Side-chain changes in a nanobody modelled against the TRM112-like protein At1g22270

The target was the eukaryotic multifunctional methyltransferase subunit TRM112-like protein At1g22270. The modelled site combined the target's N-terminal region, a nearby helix bearing hydrophobic and basic side chains, and a C-terminal loop with an acidic end.

Target sequence: MRLLTHNMLSSNIKGVANGFPLKIEVEKVVQKEVDFNIDFLKNMFYKVEWKALAEASRTMGYAELPENADAAMLESDDFLHKFHHALLELHLEEGALVCPETGRKFPVTKGIPNMLLHEDEV

Starting nanobody (VHH, 118 residues): EVQLVESGGGLVQPGGSLTLSCAASGFTFSDNFMAWYRQAPGKKRELVAAIDFDGYALYMDSVKGRFTISRDNAKNSVYLQMNSLRAEDTAVYYCARWDITLRRVTSWGQGTLVTVSS

Modelled complex:
Amino acid sequence: MRLLTHNMLSSNIKGVANGFPLKIEVEKVVQKEVDFNIDFLKNMFYKVEWKALAEASRTMGYAELPENADAAMLESDDFLHKFHHALLELHLEEGALVCPETGRKFPVTKGIPNMLLHEDEV
Amino acid sequence: EVQLVESGGGLVQPGGSLTLSCAASGFTFSDNFMAWYRQAPGKKRELVAAIDFDGYALYMDSVKGRFTISRDNAKNSVYLQMNSLRAEDTAVYYCARWDITLRRVTSWGQGTLVTVSS
């Protein structure tokens, strides 16, 4: 699971009002290279919830993202490479996603979040 | 108005192949995570495959190596190539749009029936 995918997930359990961001329990992280694409990153910057991404990145072992970000930072090549690496190249291979309200765990196995498997969890 | 229109379903023999298509409209397609789900009789609707904005794909274990999800952002379309079809693949197949802001599936197609039978 990439952190882009994590940023798009929330706990939709009945009675949950605040199912985002999901907490991450790490068992195995892998890195996989992705071709750098500035236009994609600039578009995605306006769609991601930054604080969730930055916290998830630190949990995954990558502490280079600033805690806060704004659009002016998109002019920095150094920022774009860090954003790219955190968003697209860090993979949770084994672990869990945890509902922040209920503590329900959704396993991640072979890079696939279990919560994607059933319509009642999406 | 968001619309997802599936096509390409039909009757096929075991070991056969089908290509499903989903034509999307009413939203910025390139900004959306897309998926195929399926529902067999008497079962819950389940994920088959999902594809990210940049073409990164996820598959359920039972279809890995047999099915391929793809997208064409210029045509606002997502595809499911199904090879080596088996009776267990018989289901209604649904195209799904994952809303990045709401962080859930917000749009479903009407479905296309795939029947794998000798």

Residues are numbered sequentially along each chain, not by an antibody scheme. All structures and effects on binding were computed, and none was tested by experiment. Each design was made from the running best and compared with it.

The first design carried F53P in CDR2, where Phe53 had rested against target Met8, Phe40 and Met44. Per the model, the change probably enhanced recognition of the target, and it was carried forward. Pro53 kept only the Phe40 contact, while binder Tyr56 gained a hydrogen bond to target Lys32. Proline may have held the loop in a favorable shape that outweighed the lost packing.

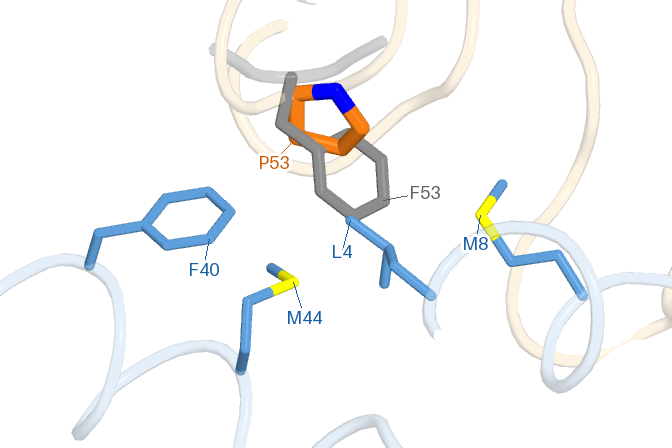
F53P is shown with the old side chain in gray, the new one in orange, and target Leu4, Met8, Phe40 and Met44 in blue. The close-ups each come from a single predicted structure, whose polar contacts are dashed; a bond that most other predictions lack is treated as absent in the text.

W98R replaced a CDR3 tryptophan that hydrogen-bonded to the backbone of target Met8 and lay against Met8, Leu9, Leu116 and Val122. The variant was predicted to bind far less strongly than the running best. It gave no reliable pose, so the cost of exchanging a broad aromatic ring for a charged chain could only be inferred.

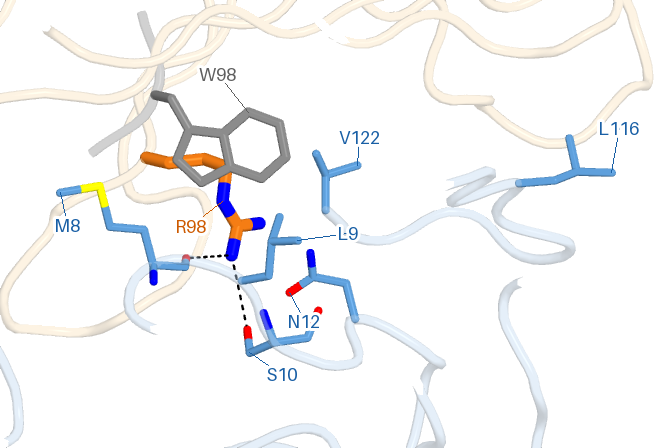
W98R is shown with target Met8, Leu9, Leu116 and Val122.

W98R+T106V paired the same replacement with a change at CDR3 Thr106, which had no lasting contact with the target. This variant was computed to be a much weaker binder than the running best. It could not be placed with confidence, and Val106 evidently did not make up for the change at position 98.

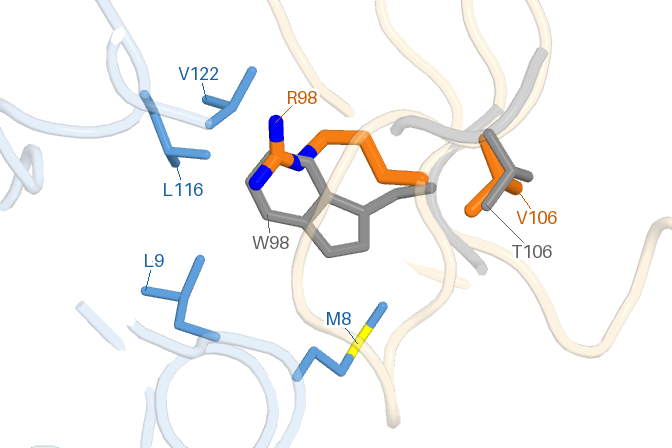
W98R+T106V is laid onto the earlier design's pose, beside target Met8, Leu9, Leu116 and Val122.

P53L+W98S altered the proline next to target Phe40 and the tryptophan spanning target Met8 and the C-terminal loop. With both changes in place, the binder was expected to bind far worse. No dependable complex emerged. Serine may have left the tryptophan's space unfilled, and leucine may have loosened CDR2, but their effects were not separated.

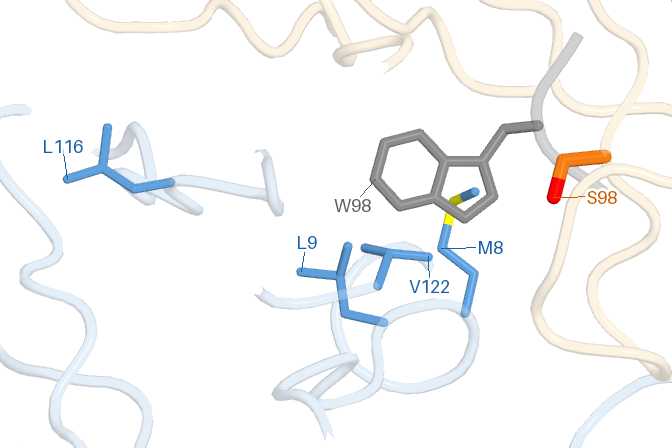
W98S is shown with target Met8, Leu9, Leu116 and Val122.

D54L removed a CDR2 aspartate that formed a salt bridge with target Arg2 and touched Phe40 and Leu88. According to the model, the change probably impaired recognition. Leu54 kept the nonpolar contacts but could not pair with Arg2, and binder Tyr37 and Trp98 lost their hydrogen bonds to the target backbone. In this background, the added hydrophobicity apparently did not repay the polar losses.

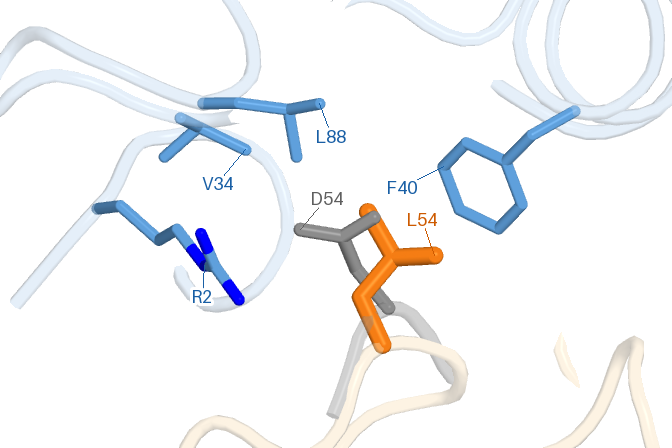
D54L is shown with target Arg2, Val34, Phe40 and Leu88.

F33W+D52A+I100M involved all three CDRs. Binder Phe33 had contacted target Met8, Asp52 had paired with target Arg2, and Ile100 had lain against target Met8 and Lys47. In the prediction, the variant seemed to bind much less strongly than the running best. Trp33 additionally reached target Thr5 and Met100 kept the isoleucine's partners, but Ala52 only grazed Arg2, and binder Arg45 lost its salt bridge to target Glu119. The missing charge pairs were a plausible cause, although no single change could be blamed.

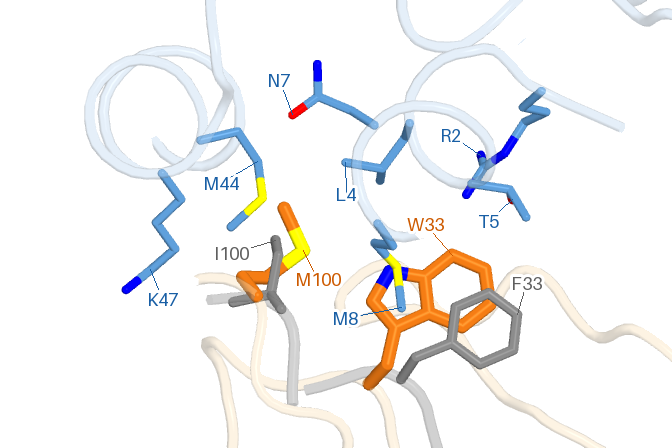
I100M and F33W are shown with target residues including Thr5, Met8, Met44 and Lys47.

D31L+D54L+W98R replaced CDR1 Asp31, which hydrogen-bonded to target Asn43 and formed a salt bridge with Lys47, along with the aspartate facing target Arg2 and the tryptophan on target Met8. The variant was predicted to be a stronger binder than the running best, and all three changes were kept. Leu31 settled against target Phe40, Asn43 and Met44, and Leu54 against Phe40 and Leu88. Arg98 touched target Met8 and formed a salt bridge with Glu119, while several framework bonds to the target's C-terminal loop disappeared.

Since D54L and W98R had each been unfavorable alone, their effects depended on context. Hydrophobic packing around target Phe40 may have seated the binder so that Arg98 could use the acidic tail, but D31L was never examined by itself.

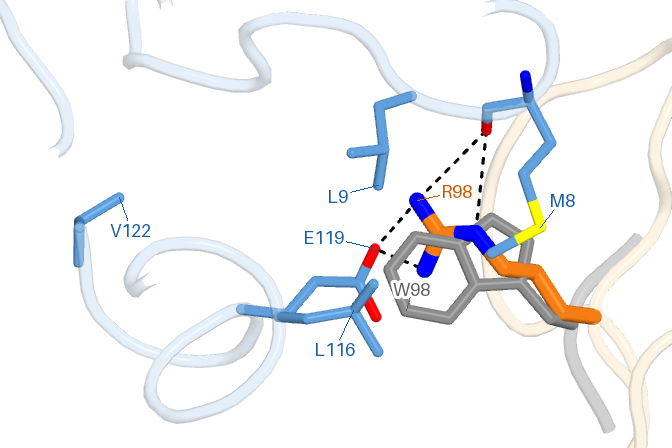
W98R is shown with target Met8, Leu9, Leu116, Glu119 and Val122.

Y56E+V105A changed CDR2 Tyr56, which lay against target Arg2 and His91, and CDR3 Val105, which only brushed target Glu119. With these changes, the modelled binder plausibly bound better, and it became the running best. Glu56 contacted target Met1 and Arg2 and hydrogen-bonded to the Arg2 backbone and to His91, whereas Ala105 remained peripheral. Binder Leu58 also gained contact with target Pro113, and binder Thr101 bonded to the backbone of target Lys47. A carboxylate probably suited the hydrogen-bond donors near the target's N terminus, though the two changes were not isolated.

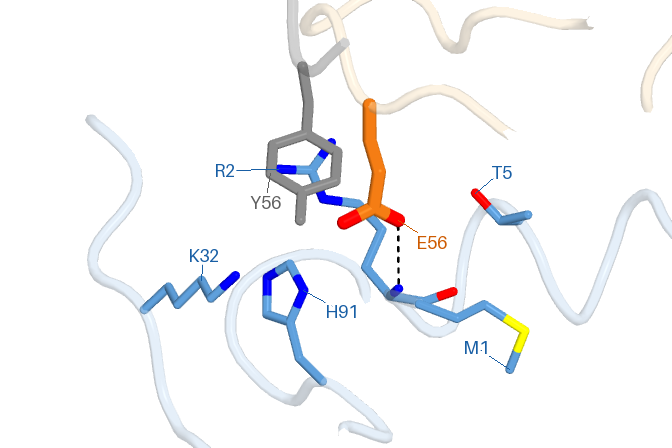
Y56E is shown with target Met1, Arg2, Thr5, Lys32 and His91.

L54D restored the original aspartate where Leu54 now touched target Arg2 and Leu88. Per the model, the reversion probably impaired recognition severely. No trustworthy pose was available to explain the result. The preference at this position had reversed, perhaps because an aspartate now crowded negative charge between binder Asp52 and Glu56.

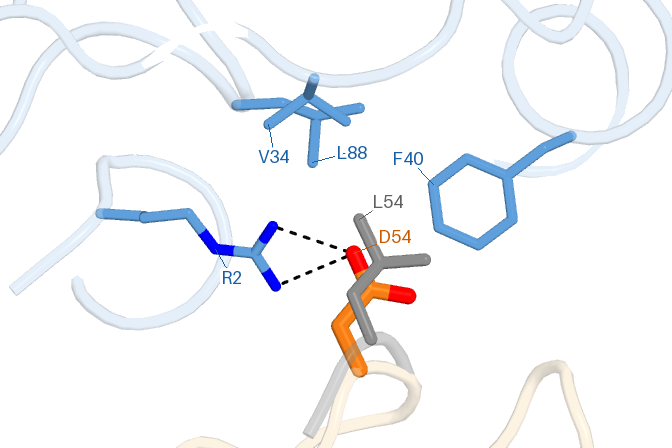
L54D is shown with target Arg2, Val34, Phe40 and Leu88.

Y59S+I100Q replaced CDR2 Tyr59, which skimmed target residues Ile112 to Met115, and CDR3 Ile100, which rested on target Met44 and Lys47. The computed variant appeared to bind less strongly than the running best. Ser59 made no persistent contact, and Gln100 touched target Met8 and Lys47 but not Met44. Binder Leu31 also left Met44, and Thr101 lost its hydrogen bond, suggesting that poorer coverage of this target helix contributed.

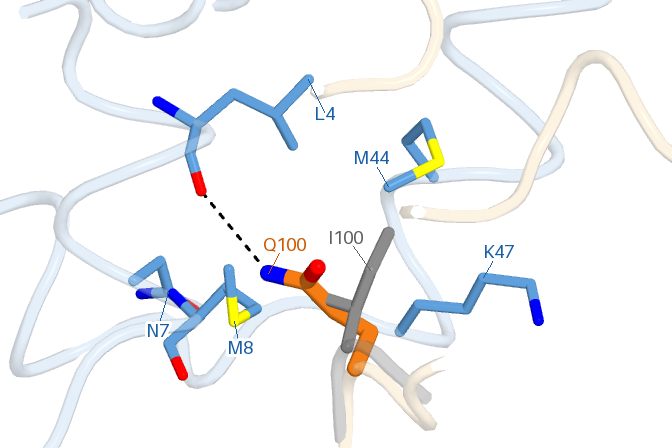
I100Q is shown with target Leu4, Asn7, Met8, Met44 and Lys47.

L54D+E56Y+R98F altered the leucine beside target Arg2 and Leu88, the glutamate bonded to Arg2 and His91, and binder Arg98, which touched target Met8 and by now paired with Glu121. The variant was predicted to be a far weaker binder than the running best. Its pose shifted, with Asp54 pairing with target Arg2, Tyr56 bonding to His91, and Phe98 meeting Met8, Leu116 and Val122. However, binder Leu31 came away from target Phe40 and Met44, and Leu58 from Pro113. The regained contacts apparently did not compensate for the arrangement they displaced.

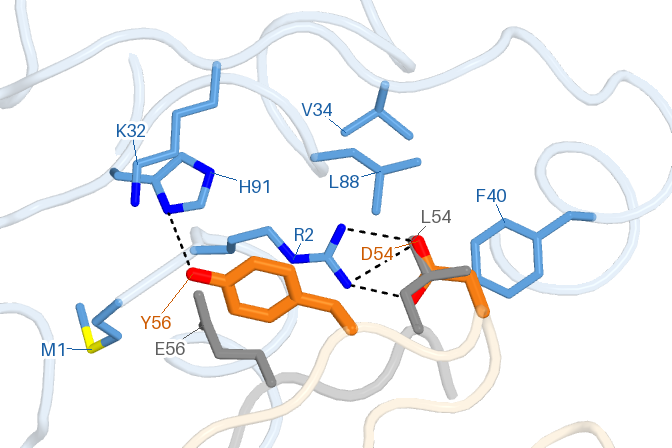
E56Y and L54D are shown with target residues including Met1, Arg2, Phe40, Leu88 and His91.

F33W+E56Y+A105L enlarged Phe33, then against target Leu4, Thr5 and Met8, as well as Glu56 at the target's N terminus and Ala105, which scarcely reached target Glu121. With these in place, the binder was expected to bind much worse. The pose again moved. Trp33 contacted target Met8 and Leu116, Tyr56 lacked the glutamate's hydrogen bonds, and Leu105 stayed marginal. Added bulk and lost polar bonds may both have disturbed the fit.

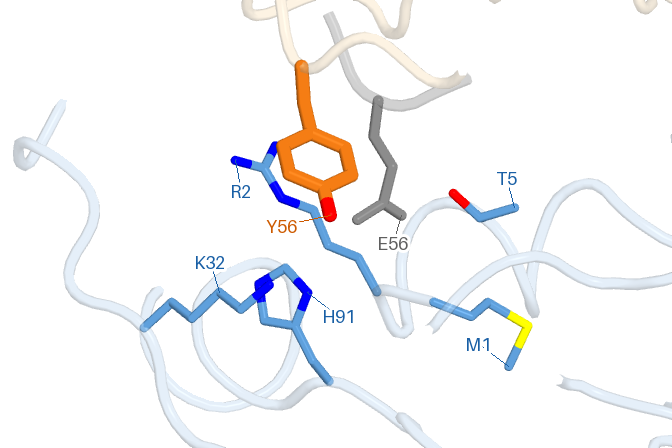
E56Y is shown with target Met1, Arg2, Thr5, Lys32 and His91.

P53L+E56L+I100L put leucine in place of the proline on target Phe40, the glutamate bonded to Arg2 and His91, and the isoleucine on Met44 and Lys47. The model indicated that recognition was probably greatly impaired, and it found no convincing pose. Leucine could supply neither proline's backbone constraint nor glutamate's hydrogen bonds, but each change's share remained unknown.

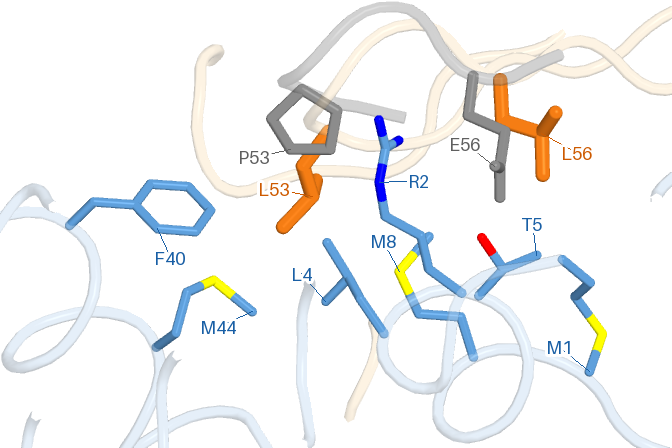
E56L and P53L are shown with target residues including Met1, Arg2, Phe40 and Met44.

D52W+R98K changed binder Asp52 and Arg98, the salt-bridge partners of target Arg2 and Glu121, respectively. The variant was computed to bind far less strongly than the running best, and its placement was uncertain. Lysine preserved the positive charge, so the bulky, neutral Trp52 was the likelier cause, although this was not tested separately.

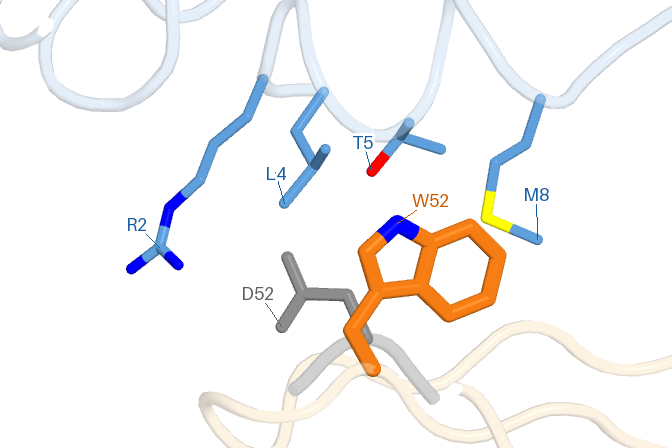
D52W is shown with target Arg2, Leu4, Thr5 and Met8.

L58Q replaced a CDR2 leucine lying against target Pro113 and Met115. The variant was a weaker binder than the running best in the prediction. Gln58 retained Pro113 but lost Met115, consistent with a preference for a nonpolar side chain on this part of the loop.

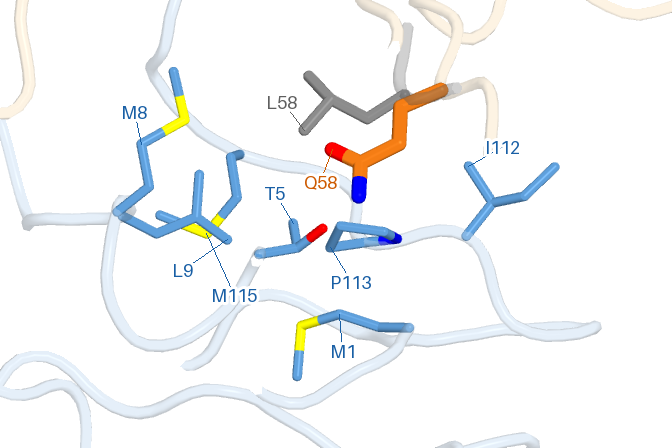
L58Q is shown with target residues including Ile112, Pro113 and Met115.

F33P+R103K+R104V changed Phe33, on target Leu4, Thr5 and Met8, and two CDR3 arginines. Arg103 had hydrogen-bonded to the backbone of target Asn7 and touched Met8 and Phe20, while Arg104 hardly met target Glu121. With these changes, the modelled binder plausibly bound about the same, and the running best was retained. Lys103 reproduced the arginine's contacts, and Val104 had no stable partner. Pro33 kept only Met8, a loss possibly offset by a new hydrogen bond from binder Asp52 to target Thr5.

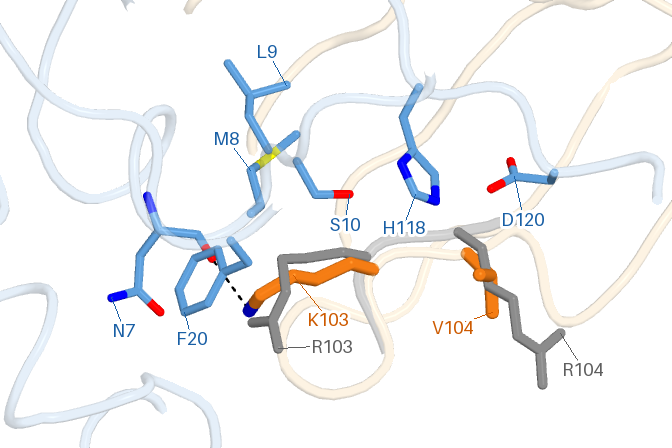
R103K and R104V are shown with target residues including Asn7, Met8, Phe20 and Asp120.

The best design overall carried D31L+F53P+D54L+Y56E+W98R+V105A. It had a confidently modelled interface and was predicted to bind far better than the starting nanobody.

Final sequence: EVQLVESGGGLVQPGGSLTLSCAASGFTFSLNFMAWYRQAPGKKRELVAAIDPLGEALYMDSVKGRFTISRDNAKNSVYLQMNSLRAEDTAVYYCARRDITLRRATSWGQGTLVTVSS

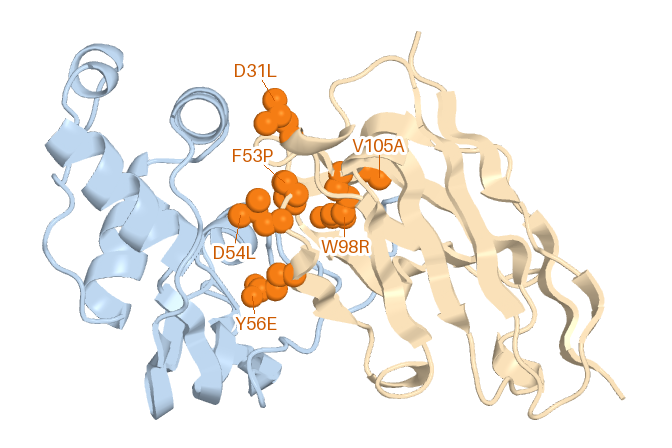
The whole final complex is shown with the target in pale blue, the binder in pale orange, and side chains that differ from the start as orange spheres.

The predictions favored a binder that combined nonpolar packing with well-placed charges. Binder Leu31, Pro53 and Ile100 covered the target helix around Phe40 and Met44, and Leu58 covered target Pro113 and Met115. At the target's N terminus, the preferred CDR2 had Asp52 pairing with Arg2 and Glu56 bonding to the Arg2 backbone and His91, with a hydrophobic Leu54 between them. In CDR3, Arg98 linked target Met8 to the acidic tail, and a long basic side chain at position 103, arginine or lysine, reached the backbone of target Asn7. Binder positions 104 and 105 made little contact.

The predictions disfavored glutamine at binder position 58, along with combinations that removed the acid at 52 or 56, placed tryptophan at 33 or leucine at 53, or made position 100 polar. Positions 54 and 98 were best judged with the rest of the interface: leucine and arginine there were each unfavorable alone, but were favored when introduced together with Leu31.